The starting design is a 90-residue minibinder that lays several strands and its first helix against a largely helical patch of its target, the PIN domain nuclease of a bacterial toxin-antitoxin system. All structures and binding effects described here are predicted by computation, not measured.

Target: MKLLLDTQAFLWMQVSPERLGPKAIRLVQDPANELLLSSASSWEIAIKYAIDKLPLPEPPSKYVPDRMASSGVTALPIAHSHALHVADLPQHHRDPFDRLIIAQARMDRLTVLTADRTFDKYDVKVRWAA

Starting design: MGVRMTREQLRRFKEELKKYYSVMMYLRKNGLIEADVYRHRDGASAKIIIVFREDDTYEAFIYAEGRNERDLESLYDELYRIALKYELKR

Modelled complex:
């Protein structure tokens, strides 16, 4: 299946894989599954790094692509239609990055891997990271 | 031979290693978990390969790396001793 990682699930894979639950580990280990990272997550990581909320061993412009390659994660670009679809979502989140990930998952019919139980309130397939 | 751990034991093992070493732990493309361990006092390094098993446990295999065999044997022994503190007992 195609799994859209939220930002936290991606970061756990890179720095704290022991925080992934057993079902999540099996999903990410299965070579039949395609792992995707949204540009929304790269943007969130870059912002948090720039404001000293997320320490990284190197700048995000190198760290994120290198870690995606080494963990087998494919880039998912944001289209204008994804960004505009955010307006159609119910108001369960205030986080614009999560809302964009949800919009992409709905439009592209992707399953989201997340530990955030709020994702379950949307019309999107969810698998639990923890 | 590897050292078998629950998820919580693996978390505690990692936390103890970080008291003494530089540790980076990450998931590889092939689905294995790898930890890179660096001892600052002499530059010795090791890899720990962590296999997730069907019974939802982890099995840690320690491999020393580098040029100085005596420092590497010392690092291997240190890491193995710490791992045994967190070994799943059945």
């Amino acid at each position: 299946m195609k799994l859209l990682l939220d930002t936290q699930a991606f970061l756990w894979m890179q720095v704290s894989p022991e925080r992934l639950g057993p079902k999540a580990i099996r999903l990410v280990q299965d070579p039949a599954n395609e792992l995707l990272l949204s540009s929304a997550s790269s943007w969130e990581i870059a912002i948090k790094y720039a404001i000293d909320k997320l320490p990284l061993p190197e700048p995000p412009s190198k760290y994120v692509p290198d870690r995606m390659a080494s963990s087998g994660v494919t880039a998912l670009p944001i289209a204008h239609s994804h960004a505009l679809h955010v307006a159609d979502l119910p108001q369960h989140h205030r986080d614009p990055f999560d809302r964009l990930i949800i919009a992409q998952a709905r439009m592209d019919r992707l399953t989201v891997l997340t530990a955030d139980r709020t994702f379950d309130k949307y019309d999107v397939k969810v698998r639990w990271a923890a | 031979m590897g050292v078998r751990m629950t998820r919580e034991q693996l978390r505690r093992f990692k936390e103890e290693l970080k008291k003494y070493y530089s540790v980076m732990m990450y998931l590889r493309k092939n689905g294995l978990i790898e930890a890179d361990v660096y001892r600052h006092r002499d530059g010795a390094s090791a890899k720990i390969i962590i296999v997730f098993r069907e019974d939802d446990t982890y099995e840690a295999f320690i491999y020393a790396e580098g040029r100085n065999e005596r420092d590497l044997e010392s690092l291997y022994d240190e890491l193995y001793r710490i791992a045994l503190k967190y070994e799943l007992k059945r």

The binder's first helix meets target Glu18 and Arg19, its second strand lies by target Met13 and Pro17, and its later strands cover target Pro22, Ile25 and Arg26. This design is the first running best.

## Candidate 1

Problem: Binder Met25, in the second strand, touches target Pro17, and the loop residue Lys29 shares a backbone hydrogen bond with target Ser70. What follows from methionine 25 to aspartate plus lysine 29 to phenylalanine?

Solution: The candidate ranks far lower, with no reliable placement on the target. A charge against proline may be costly, but either substitution could be responsible.

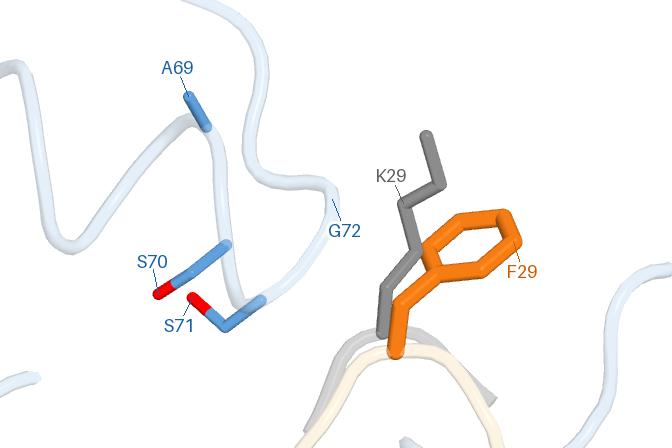
Lysine 29 to phenylalanine near target Ser70, Ser71 and Gly72, with the old side chain gray, the new orange and the target blue. In every panel, a dashed line is a polar contact in that particular model; the text counts only contacts that most of the models share.

## Candidate 2

Problem: In the binder's first helix, Arg7 hydrogen-bonds to the backbone of target Glu18 and Arg19. How does arginine 7 to glutamine fare?

Solution: Predicted affinity holds about level, and the substitution is not kept. Glutamine bonds to the backbone of target Glu18 and Leu20, so a neutral donor apparently suffices.

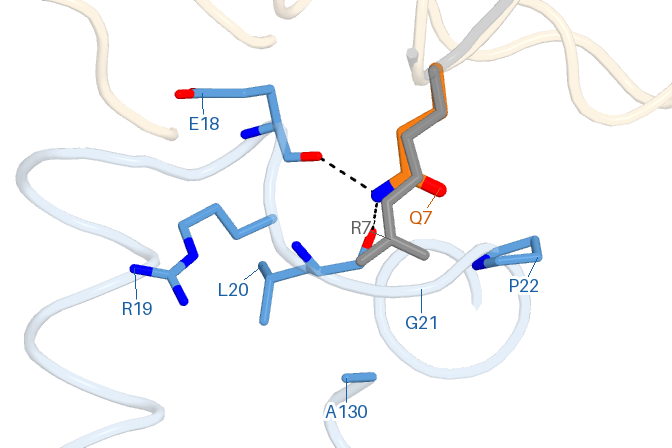
Arginine 7 to glutamine near target Glu18, Arg19 and Leu20.

## Candidate 3

Problem: Binder Leu27, in the second strand, bonds backbone to backbone with target Met13 and touches both it and Val28. What does leucine 27 to serine do?

Solution: Predicted affinity falls steeply, and the binding pose becomes uncertain. Serine is probably too small and polar for this hydrophobic patch.

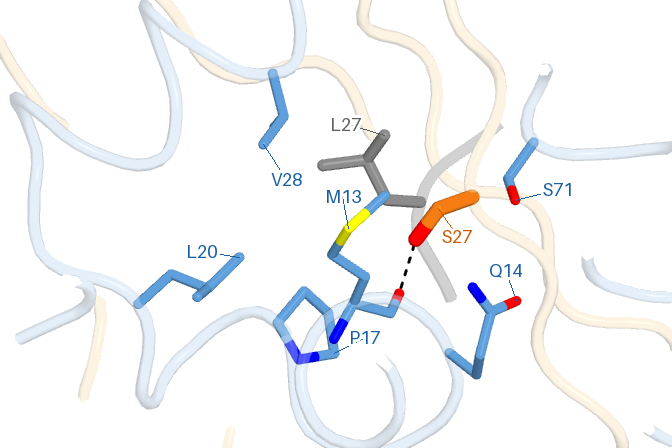
Leucine 27 to serine near target Met13 and Val28.

## Candidate 4

Problem: Binder Lys29 meets target Ser70 through Gly72, while Phe52, in the fourth strand, covers target Pro22, Ile25 and Arg26. What about lysine 29 to methionine with phenylalanine 52 to isoleucine?

Solution: The pair comes out behind in the prediction. Met29 loses the backbone bond to target Ser70, and Ile52 misses target Arg26. Either loss could matter.

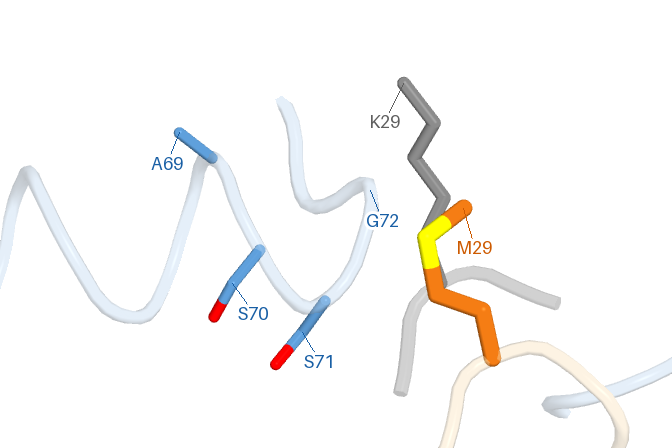
Lysine 29 to methionine near target Ser70, Ser71 and Gly72.

## Candidate 5

Problem: Binder Tyr26 rests against target Gln14 and Arg67, and Ile33, in the third strand, against target Pro17. How do tyrosine 26 to histidine and isoleucine 33 to valine compare?

Solution: This candidate ranks much lower and finds no dependable pose. Both side chains shrink, which may leave gaps.

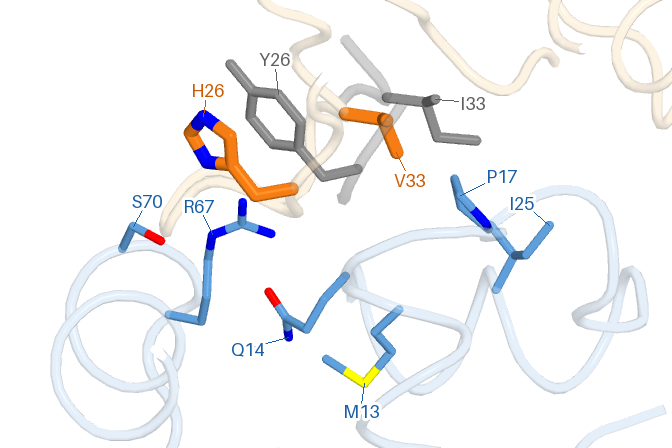
Tyrosine 26 to histidine and isoleucine 33 to valine near target Gln14, Pro17 and Arg67.

## Candidate 6

Problem: Binder Arg11, in the first helix, touches target Glu18, and Ile33 touches target Pro17. What comes of arginine 11 to isoleucine plus isoleucine 33 to methionine?

Solution: The pair is predicted to bind more tightly and becomes the running best. Both positions keep their partners, while binder Leu27 gains target Pro17 and binder Met25 gains target Glu18. The fit around the proline may be closer, though this comparison cannot divide the credit.

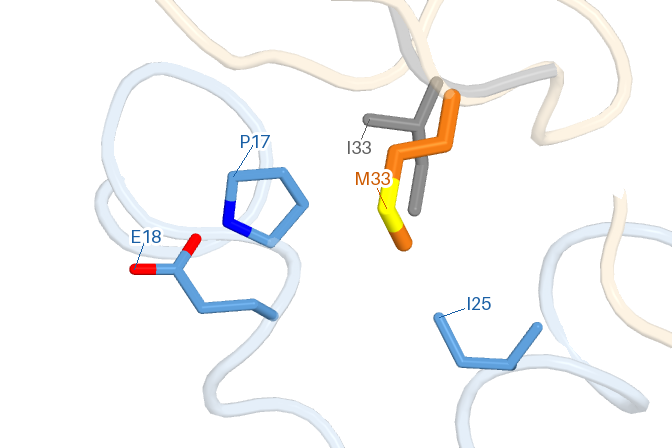
Isoleucine 33 to methionine near target Pro17, Glu18 and Ile25.

## Candidate 7

Problem: Binder Lys14, in the first helix, forms a salt bridge with target Glu18 and bonds to the backbone of target Val15. Binder Tyr26 touches target Gln14. What about lysine 14 to arginine with tyrosine 26 to proline?

Solution: The prediction puts it far behind, without a trustworthy pose. Arginine keeps the charge, whereas proline tends to disrupt strands, making it the likelier, though unproven, cause.

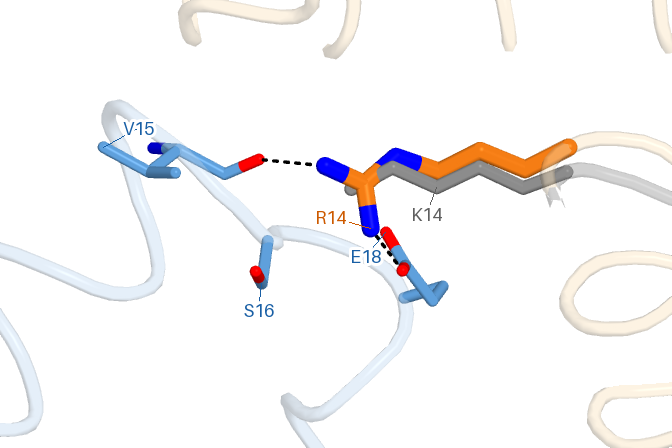
Lysine 14 to arginine near target Val15 and Glu18.

## Candidate 8

Problem: Binder Lys14 pairs with target Glu18, and Arg53, in the fourth strand, grazes target Arg26. How does lysine 14 to tyrosine with arginine 53 to aspartate rank?

Solution: It ranks far lower and cannot be placed reliably. Tyrosine cannot form the salt bridge, a plausible cause, although the aspartate may contribute.

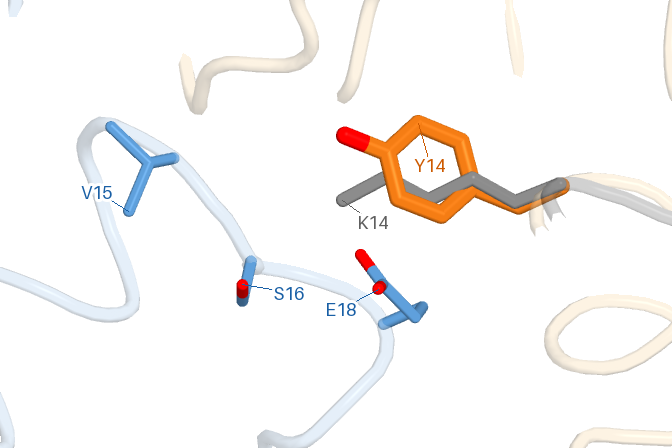
Lysine 14 to tyrosine, laid onto the earlier design's pose, near target Val15 and Glu18.

## Candidate 9

Problem: Binder Phe52 covers target Pro22, Ile25 and Arg26, and Tyr58, in the fifth strand, brushes target Leu20 and Ile25. What follows from phenylalanine 52 to methionine plus tyrosine 58 to lysine?

Solution: Predicted affinity falls. Met52 keeps the same partners and Lys58 only skims target Ile25, but binder Leu27 loses its backbone bond to target Met13. Either substitution may have shifted the binder.

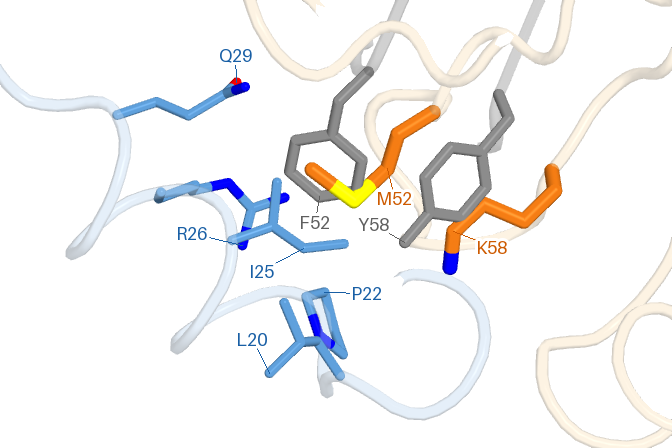
Phenylalanine 52 to methionine and tyrosine 58 to lysine near target Pro22, Ile25 and Arg26.

## Candidate 10

Problem: Binder Met33 lies against target Pro17. What happens on reverting methionine 33 to isoleucine?

Solution: The reversion is predicted to bind more weakly. Ile33 still touches target Pro17, but binder Leu27 no longer does. This isolates a benefit of methionine, whose flexible chain may let both residues settle around the proline.

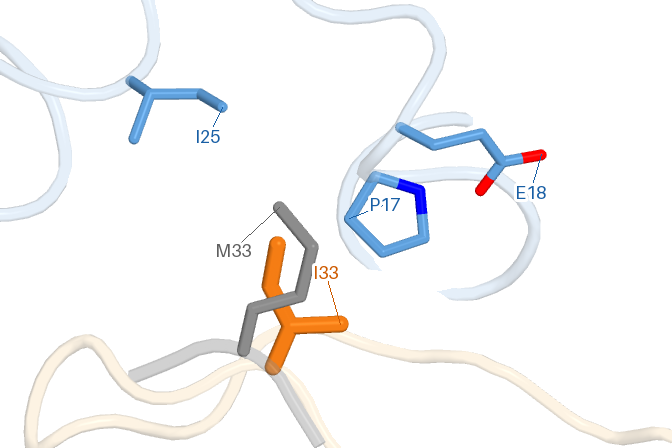
Methionine 33 to isoleucine near target Pro17, Glu18 and Ile25.

## Candidate 11

Problem: Binder Tyr26 touches target Gln14, and Arg53 lightly meets target Arg26. How do tyrosine 26 to phenylalanine and arginine 53 to aspartate fare?

Solution: They come out behind in the prediction. The contacts are unchanged and do not reveal whether the lost hydroxyl or the reversed charge is responsible.

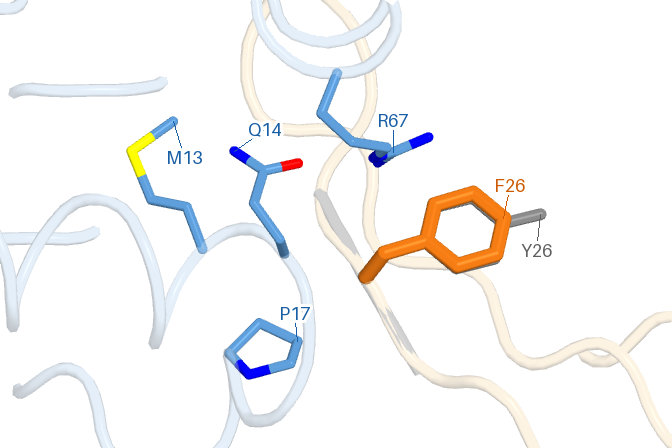
Tyrosine 26 to phenylalanine near target Gln14 and Arg67.

## Candidate 12

Problem: Binder Met33 touches target Pro17, and Phe52 spans target Pro22, Ile25 and Arg26. What about methionine 33 to glutamine with phenylalanine 52 to aspartate?

Solution: Predicted affinity falls sharply, and no convincing pose emerges. Both substitutions put polar groups against largely nonpolar surface, so either could be costly.

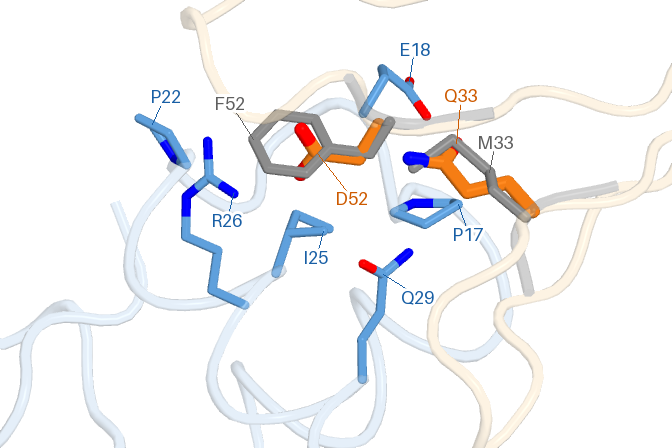
Methionine 33 to glutamine and phenylalanine 52 to aspartate, laid onto the earlier design's pose, near target Pro17, Pro22 and Ile25.

## Candidate 13

Problem: Binder Phe52 sits over target Pro22, Ile25 and Arg26. What does phenylalanine 52 to asparagine do alone?

Solution: The candidate ranks much lower, with an uncertain placement. Even an uncharged polar group seems poorly suited to covering proline and isoleucine.

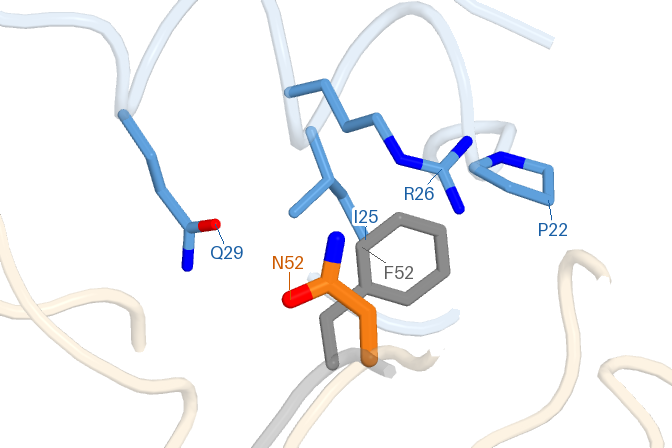
Phenylalanine 52 to asparagine near target Pro22, Ile25 and Arg26.

## Candidate 14

Problem: Binder Leu27 touches target Met13 and Pro17, while the loop residue Asp55 has no lasting target contact. How does leucine 27 to isoleucine with aspartate 55 to glutamate compare?

Solution: It is predicted to bind far more weakly. Ile27 keeps its contacts and Glu55 makes no steady ones, but binder Glu54 loses its backbone bond to target Arg26. These small differences hardly explain so large a drop.

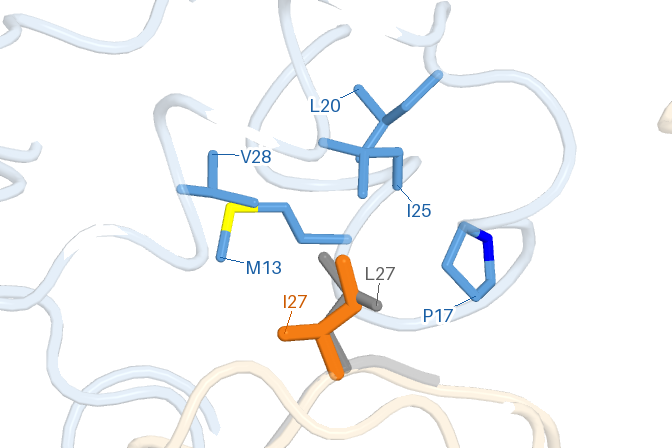
Leucine 27 to isoleucine near target Met13 and Pro17.

## Candidate 15

Problem: In the running best, binder Arg7 bonds to the backbone of target Glu18, Arg19 and Leu20. How does arginine 7 to glutamine fare in this setting?

Solution: It ranks about the same and is not adopted. Glutamine retains the bonds to target Glu18 and Leu20, again suggesting that the charge is dispensable.

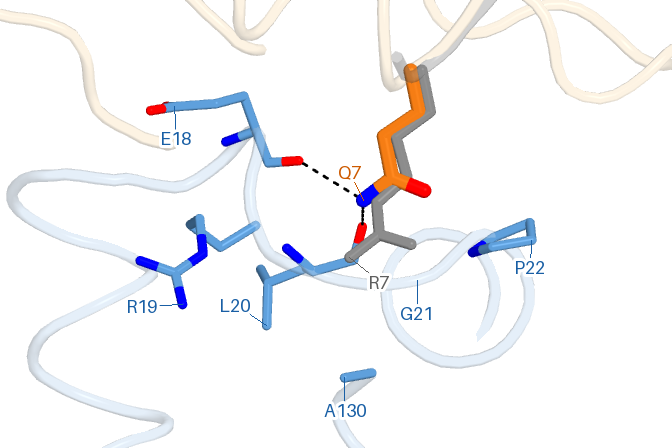
Arginine 7 to glutamine near target Glu18, Arg19 and Leu20.

## Candidate 16

Problem: Binder Met25 lies against target Pro17 and Glu18. What comes of methionine 25 to tyrosine?

Solution: The candidate comes out far behind in the prediction and lacks a credible pose. A bulky, rigid ring may not fit where methionine can bend.

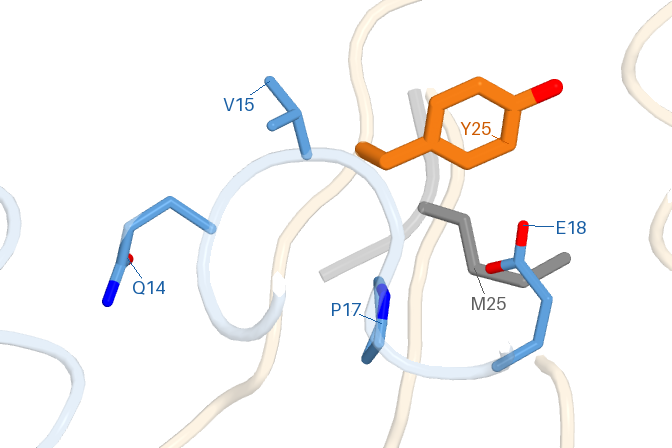
Methionine 25 to tyrosine near target Pro17 and Glu18.

## Candidate 17

Problem: The backbone of binder Glu54, in a loop, hydrogen-bonds to target Arg26. What follows from glutamate 54 to glycine?

Solution: Predicted affinity falls a long way. Gly54 only grazes target Arg26, and binder Asp56 loses both its salt bridge to that arginine and its contact with target Pro22. Glycine may loosen the loop that positions the aspartate.

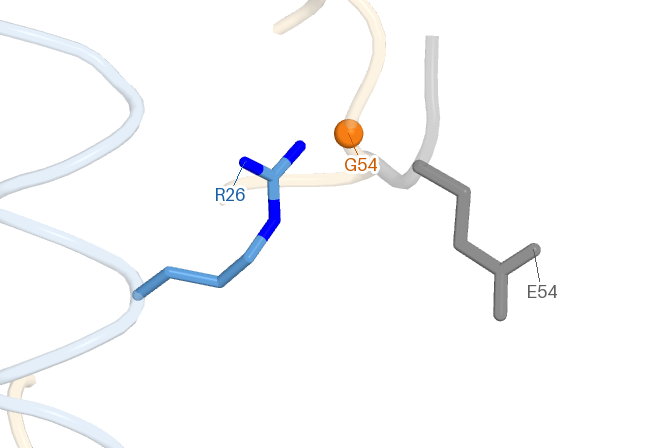
Glutamate 54 to glycine near target Arg26.

## Candidate 18

Problem: Binder Phe52 rests on target Pro22, Ile25 and Arg26. How does phenylalanine 52 to leucine rank?

Solution: It ranks higher and becomes the running best. Leu52 keeps the same partners and binder Leu27 gains target Leu20, although binder Glu54 loses its bond to target Arg26. The smaller, still hydrophobic side chain may let the strands sit closer.

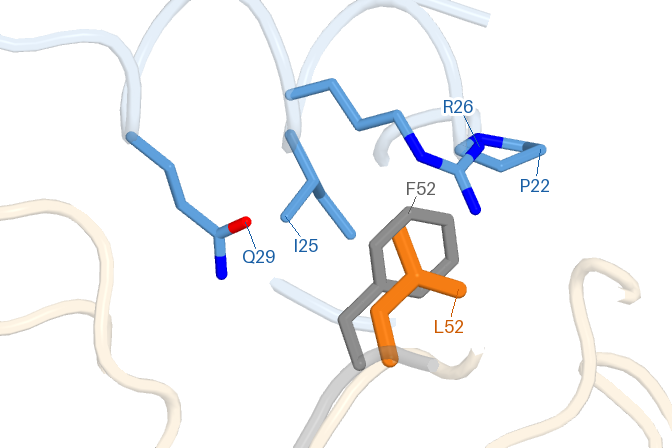
Phenylalanine 52 to leucine near target Pro22, Ile25 and Arg26.

## What the predictions favor

Candidate 18 is the overall best, carrying arginine 11 to isoleucine, isoleucine 33 to methionine and phenylalanine 52 to leucine. It ranks far above the start, with a confidently predicted interface.

Final design: MGVRMTREQLIRFKEELKKYYSVMMYLRKNGLMEADVYRHRDGASAKIIIVLREDDTYEAFIYAEGRNERDLESLYDELYRIALKYELKR

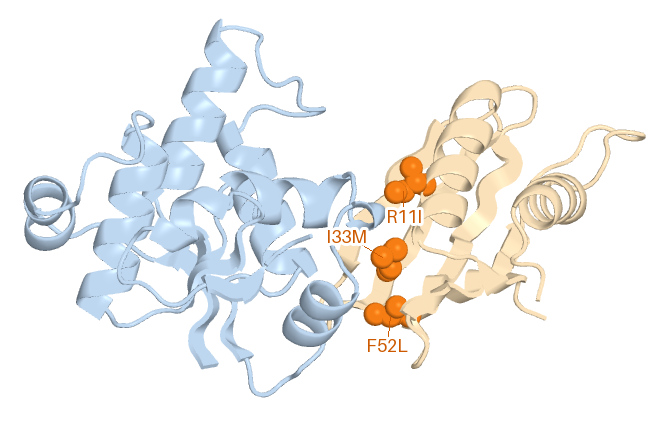
The final complex, with the target pale blue, the binder pale orange and side chains that differ from the start as orange spheres.

The predictions favor well-fitted hydrophobic side chains at the center: binder Met25, Leu27 and Met33 around target Pro17, and binder Leu52 over target Pro22 and Ile25. Polar contacts frame them, with binder Lys14 paired to target Glu18, binder Asp56 to target Arg26, and the backbones of binder Leu27 and Lys29 to target Met13 and Ser70. Binder position 7 accepts arginine or glutamine as a donor, and every candidate replacing binder Tyr26 ranks lower, though each carries a second substitution.

The clearest things to avoid in the binder are small polar residues at 27 or 52, tyrosine at 25 and glycine at 54.